# Nanobody mutations against an NTF2 family protein

The target is a bacterial protein of the nuclear transport factor 2 (NTF2) family, or possibly one domain of it. Its site lies mostly on β-strands, where charged and polar side chains sit beside a hydrophobic patch.

Target sequence: MKTLEQQIQDLTDREEIKELTAHYAHGVARGEGAKVAALFTDDGIFINRLNPNDPPQVVRGRAELDKFYGAIKRNTAVPCIHNHLINLAGDEATGTCSIEVRITRNKRSMIGSGYYEDHFRRENGRWKFVERNCTFFHFVPLLEGWAEKAAGTA

Starting nanobody (VHH) sequence: QVQLVESGGGMVQPGGSLRLSCAASGFTFSIHQMSWVRRAPGKGPEWVSYINFSGHTTIYADSVKGRFTISRDNAKNTLYLQMNSLKPEDTALYYCARGSATKNSKRAYWGQGTQVTVSS

A model of the two together, with the target as the first chain:
Amino acid sequence: MKTLEQQIQDLTDREEIKELTAHYAHGVARGEGAKVAALFTDDGIFINRLNPNDPPQVVRGRAELDKFYGAIKRNTAVPCIHNHLINLAGDEATGTCSIEVRITRNKRSMIGSGYYEDHFRRENGRWKFVERNCTFFHFVPLLEGWAEKAAGTA
Amino acid sequence: QVQLVESGGGMVQPGGSLRLSCAASGFTFSIHQMSWVRRAPGKGPEWVSYINFSGHTTIYADSVKGRFTISRDNAKNTLYLQMNSLKPEDTALYYCARGSATKNSKRAYWGQGTQVTVSS
């Protein structure tokens, strides 16, 4: 069914996609916003849902992506990613992976756990994000946590 | 070749319900985000709803929140829009679109549309 050349291309594509997601995480942690924004296609989309009951944040297109990621500072958000699953379809692919993130916000320690759902496309020999969709199960102050809370904390 | 074929439109009275379907072919449906877009008489296209490739994330225009539900069946290559509590203002030609269906996207693919008419 698959030739050896196709098998090698599949493995290479999976590795390049995993490295793309790793470049995103490293770039965010290091405050390299221009490099992170460049990982998206020109009409790429980032969707972020911190709370399932709230509207998602949608960052759409080159101008908004450049502005959003350009505001990220070094050592403010430190994401770790795990558990990659990738589905290849020629020059397109989907992926999901887990994210754990530590964020400093207004001098408070925030911790988040969730996952990405990504759509990728190979453009000019390079894999890029067409869409990165982030959903958090938990995004809370570290000192408060996410488990069952005392009455009146809301 | 990418094809999107909408169906399920018709005439209903205010307060009624319709379910639109969009049959997709010519591409791997399960990896693409999908949208519904509508065009009312004398108006330009209006984005209605979005669903990501897995179906886990849905987004709605304010004008339809709470009344419309987007869903998909990746095994059947079909996108749906359940429309409840229909209003005369919902009268439009409804299009299924691959991608985010933004006003600037040259990569979005659209079907021919299905007419929804809400009148007494």

All structures and binding effects here are computed, not measured. Residues are numbered sequentially along each chain, not by an antibody scheme. Mutations are always in the binder, whose binding loops are CDR1, CDR2 and CDR3. Each candidate is built on the current lead, the best design so far.

## 1. N52K/F53Y

Against the starting design, N52K/F53Y is predicted to make a far poorer binder. In CDR2, N52 hydrogen-bonds to target E117, and F53 rests against target T94, E117 and D118. The candidate cannot be placed reliably on the target, and neither mutation can be blamed alone.

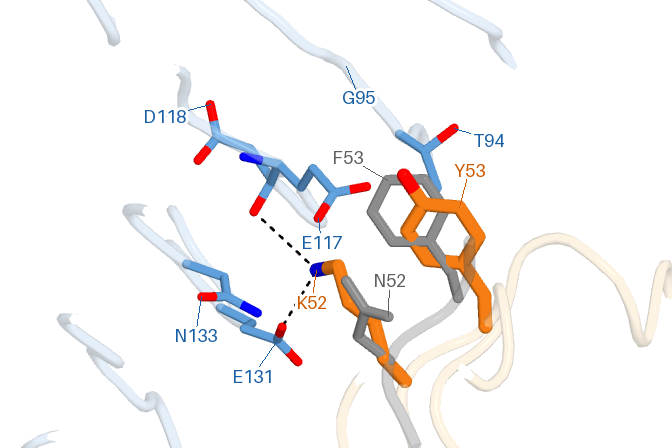
N52K/F53Y, with old side chains in gray, new ones in orange, and target residues including T94, E117 and D118 in blue. These views use one predicted model apiece and draw its polar contacts as dashes; only those that persist from model to model count as bonds in the text.

## 2. N52D/S100F

The computed verdict on N52D/S100F is strongly detrimental. Aspartate would put a negative charge where N52 bonds to target E117. Phenylalanine adds bulk in CDR3, where S100 only grazes target I45, R60 and E131. Repulsion and crowding are both plausible, but there is no dependable structure to check.

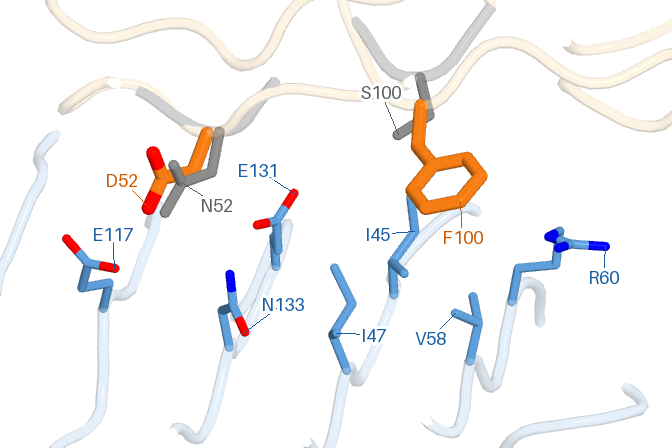
N52D/S100F near target I45, R60, E117 and E131.

## 3. I59V

I59V is modelled as a worse binder than the current lead. The shorter CDR2 side chain keeps its contact with target P56 and adds V58. However, binder Q33 loses its hydrogen bond to target E131 and its packing against H119 and E131, so the cost may be indirect.

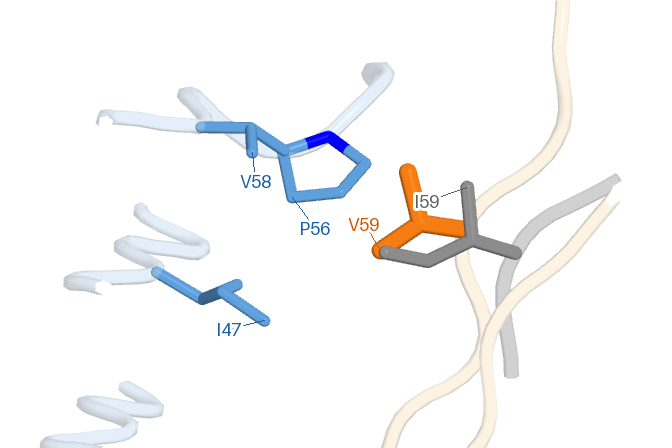
I59V beside target I47, P56 and V58.

## 4. R107G

With R107G, the nanobody is expected to bind about equally well. Neither arginine nor glycine at this CDR3 position makes lasting contact with the target, which probably explains the indifference. The starting design remains the lead.

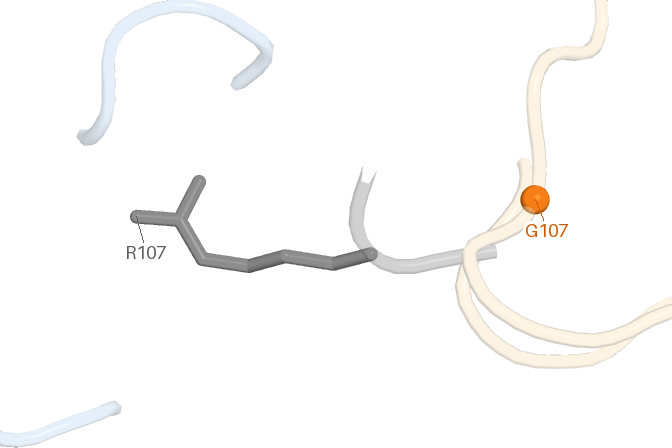
R107G, with the old binder laid onto the new pose and no target residue near enough to draw.

## 5. S54H

Compared with the current lead, S54H is predicted to bind far more weakly. S54 in CDR2 hydrogen-bonds to target E117, as do binder N52 and H56. Histidine yields no trustworthy complex, perhaps because its ring does not fit this cluster.

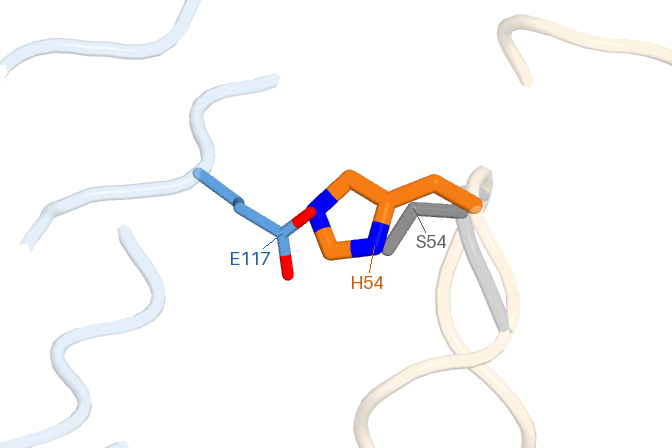
S54H near target E117, with the variant laid onto the earlier design's pose.

## 6. T102F

For T102F, the predicted effect is beneficial. Threonine in CDR3 lies against target R60, while phenylalanine keeps that contact and also reaches target I45. The ring probably buries more nonpolar surface. This candidate becomes the current lead.

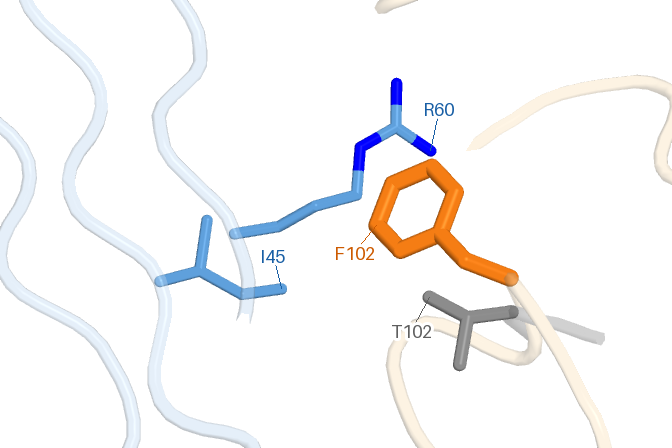
T102F beside target I45 and R60.

## 7. Y50I

Y50I is computed to be a much worse binder than the current lead. Y50 in CDR2 does two jobs, packing against target I47 and hydrogen-bonding to target E131. Isoleucine has neither ring nor hydroxyl, which may be why no convincing binding mode emerges.

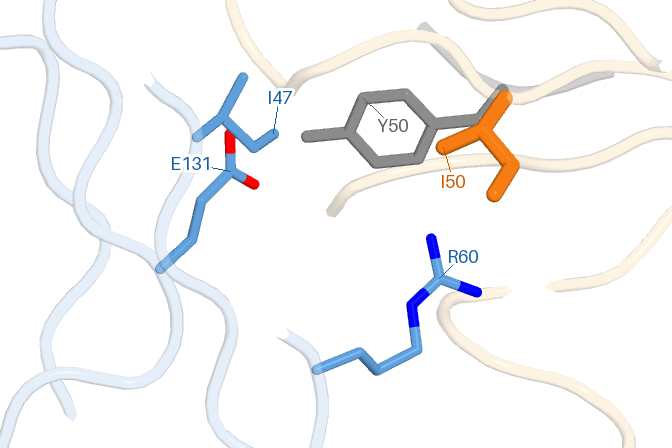
Y50I with target I47, R60 and E131.

## 8. H32Y/Q33S

If H32Y/Q33S is made, binding is expected to improve. In CDR1, H32 only brushes target E92 and H119, whereas tyrosine hydrogen-bonds to E92 and packs against H119. Serine at binder position 33 keeps glutamine's bond to target E131 but gives up the one to H119. This comparison cannot divide the credit, and both mutations join T102F in the lead.

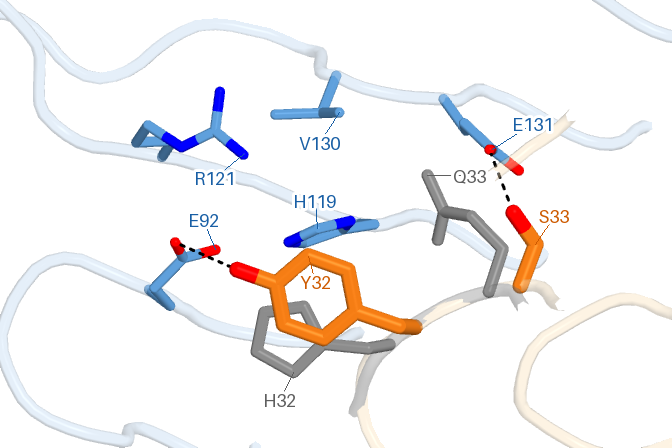
H32Y/Q33S among target E92, H119, R121 and E131.

## 9. Y50L/S54E

Against the current lead, Y50L/S54E is predicted to leave a far poorer binder. Leucine cannot reproduce tyrosine's hydrogen bond to target E131, and glutamate would bring a like charge to target E117, serine's partner. Either could contribute, though the candidate's placement is too uncertain to tell.

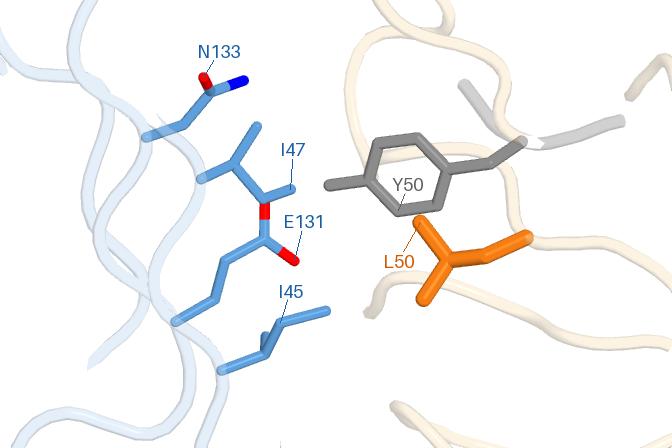
Y50L near target I45, I47, E131 and N133.

## 10. Y50N

The computed verdict on Y50N is detrimental. Asparagine holds neither of tyrosine's contacts, with target I47 and E131, and binder I59 also loses its packing against I47. A polar group alone seems insufficient without tyrosine's reach.

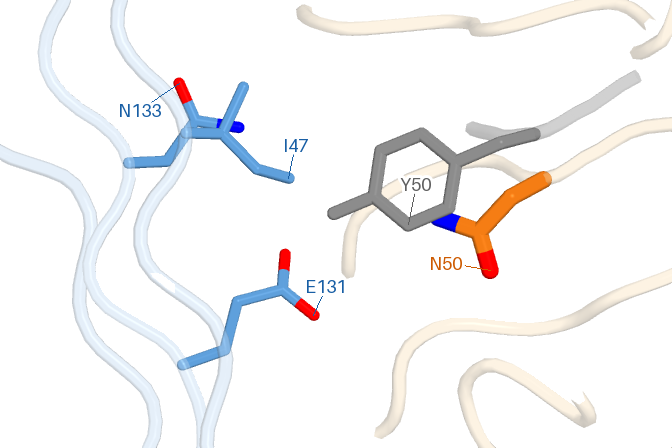
Y50N with target I47, E131 and N133.

## 11. F53N/T58Q

F53N/T58Q is modelled as about as good a binder as the current lead. The packing of binder F53 gives way to glancing contact with target T94, D118 and H119. At CDR2 position 58, both side chains only skim target R49. The ring appears dispensable, unless T58Q offsets its loss or a new contact between binder I31 and target H119 compensates. Neither mutation is kept.

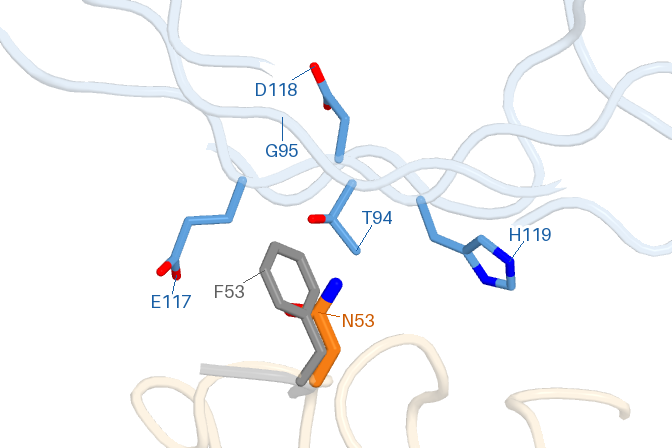
F53N near target T94, E117, D118 and H119.

## 12. S54D

With S54D, the nanobody is expected to bind far worse. Serine's hydrogen bond to target E117 is replaced by a negative charge close to that carboxylate, a likely source of repulsion. Aspartate does bond to target Y115, but other contacts rearrange, and binder Y32 loses its hold on target E92 and H119.

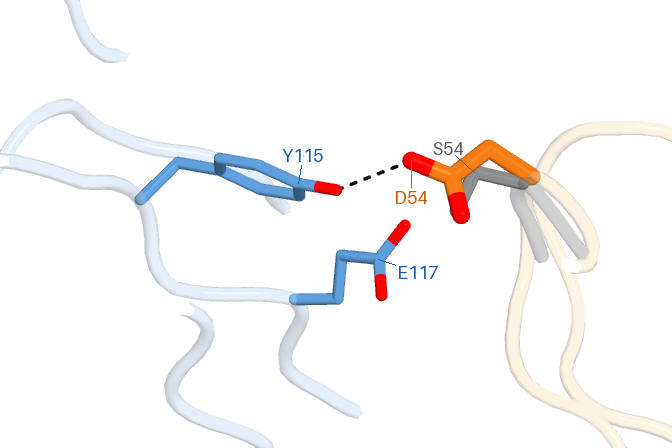
S54D beside target Y115 and E117, with the old binder laid onto the new pose.

## 13. Y32H

Relative to the current lead, Y32H is predicted to leave binding about unchanged. Histidine still packs against target H119 but lacks the hydrogen bond to target E92. Because this reversal keeps binder S33, it suggests that Q33S supplies most of the gain in candidate 8. The lead retains Y32.

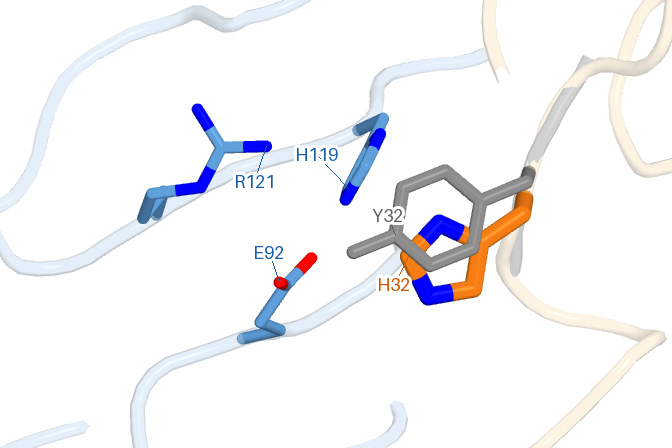
Y32H with target E92, H119 and R121.

## 14. F53K

For F53K, the predicted effect is strongly detrimental. Lysine lies against target E117 but loses the ring's contacts with T94 and D118. Binder R98 gains a salt bridge to target E92, yet binder Y32 and S54 lose their hydrogen bonds to target E92 and E117, respectively. Since asparagine is tolerated in candidate 11, this disturbance is a likelier cause than the missing ring.

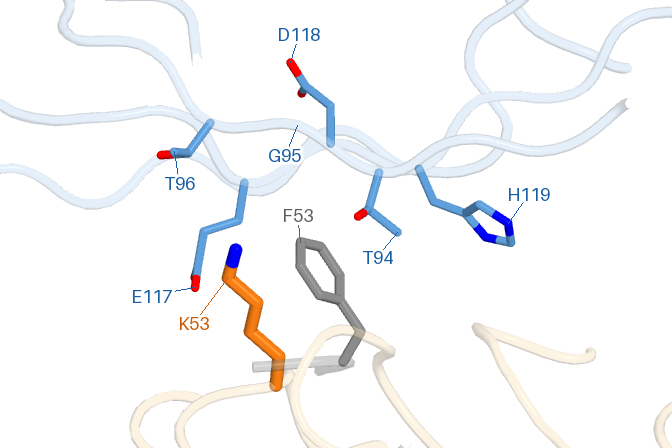
F53K among target T94, E117, D118 and H119.

## 15. N52Y/S100T

N52Y/S100T is computed to be a much worse binder than the current lead. Tyrosine may be too large where N52 bonds to target E117, while threonine alters a CDR3 residue that only lightly meets target I45 and E131. No reliable complex results, and the two effects cannot be separated.

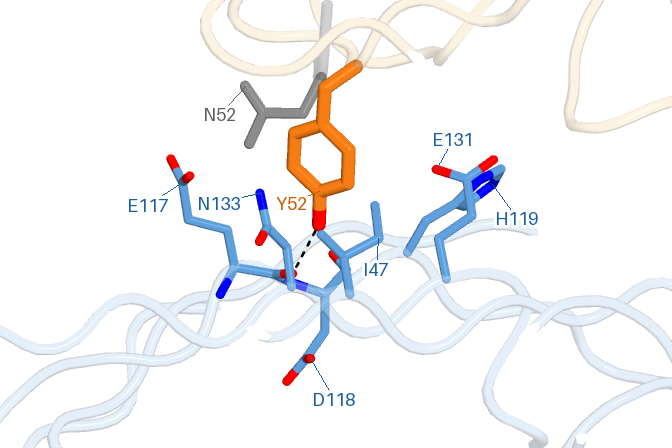
N52Y near target E117, H119, E131 and N133.

## 16. Y50N/S54F

If Y50N/S54F is made, binding is expected to fall sharply. The pair removes the side chains that bond to target E131 and E117 from these positions, and the nanobody finds no well-defined orientation. Y50N alone is less damaging, so S54F probably adds harm, perhaps through crowding.

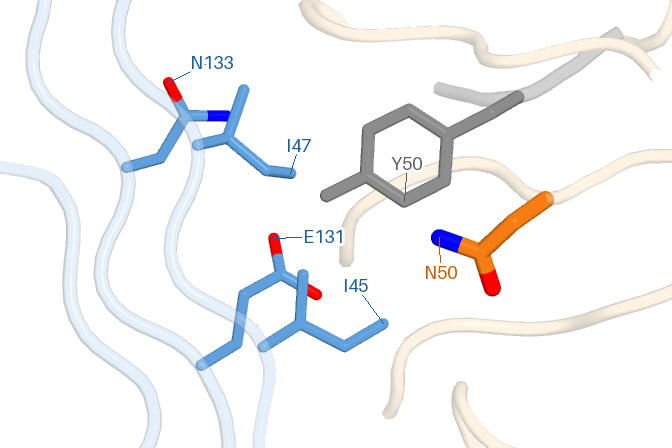
Y50N beside target I45, I47, E131 and N133.

## 17. T57S

Against the current lead, T57S is predicted to make a better binder. Serine in CDR2 keeps threonine's hydrogen bond to target N133 but, lacking the methyl group, no longer packs against it. The contacts do not explain the gain. T57S is carried forward.

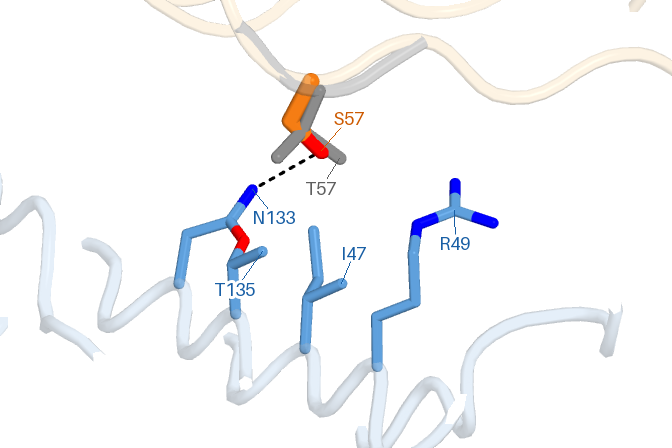
T57S with target I47, R49, N133 and T135.

## What this target wants from a binder

The best design overall carries H32Y/Q33S/T57S/T102F. It is predicted to bind far better than the start, and its interface is modelled with confidence.

Final sequence: QVQLVESGGGMVQPGGSLRLSCAASGFTFSIYSMSWVRRAPGKGPEWVSYINFSGHSTIYADSVKGRFTISRDNAKNTLYLQMNSLKPEDTALYYCARGSAFKNSKRAYWGQGTQVTVSS

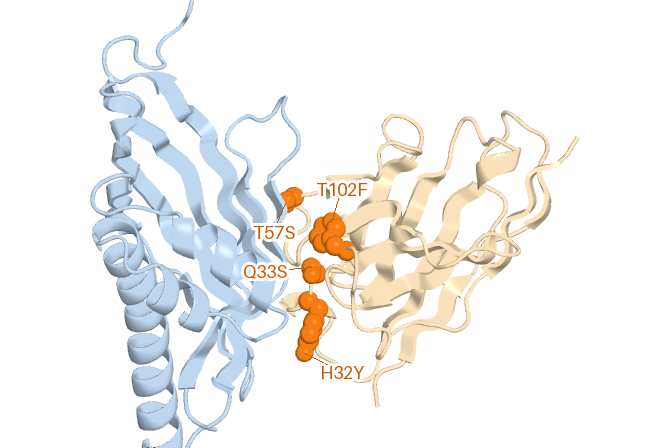
The whole final complex, with the target in pale blue, the binder in pale orange and the side chains that differ from the start as orange spheres.

The predictions favor hydrogen-bond donors facing the target's glutamates. Binder N52, S54 and H56 surround target E117, while binder S33 and Y50 meet target E131. Tyrosine is preferred at position 50, where it also covers target I47 and bonds to N133. Serine is favored at 54, at 57 and probably at 33.

On the hydrophobic patch, the predictions favor substantial nonpolar side chains: binder F102 against target I45 and V58, and binder I59 against target I47 and P56. Binder I31 packs against target E92, T94 and H119, and binder K103 forms a salt bridge with target E64, though neither position is tested. There appears to be latitude for histidine at binder position 32, glycine at 107, and the F53N/T58Q pair.

The changes to avoid, by these predictions, are bulk or negative charge at binder position 54, lysine at 53, valine at 59 and shorter substitutes for Y50. Keeping N52 is also prudent, although it is only ever mutated alongside another residue.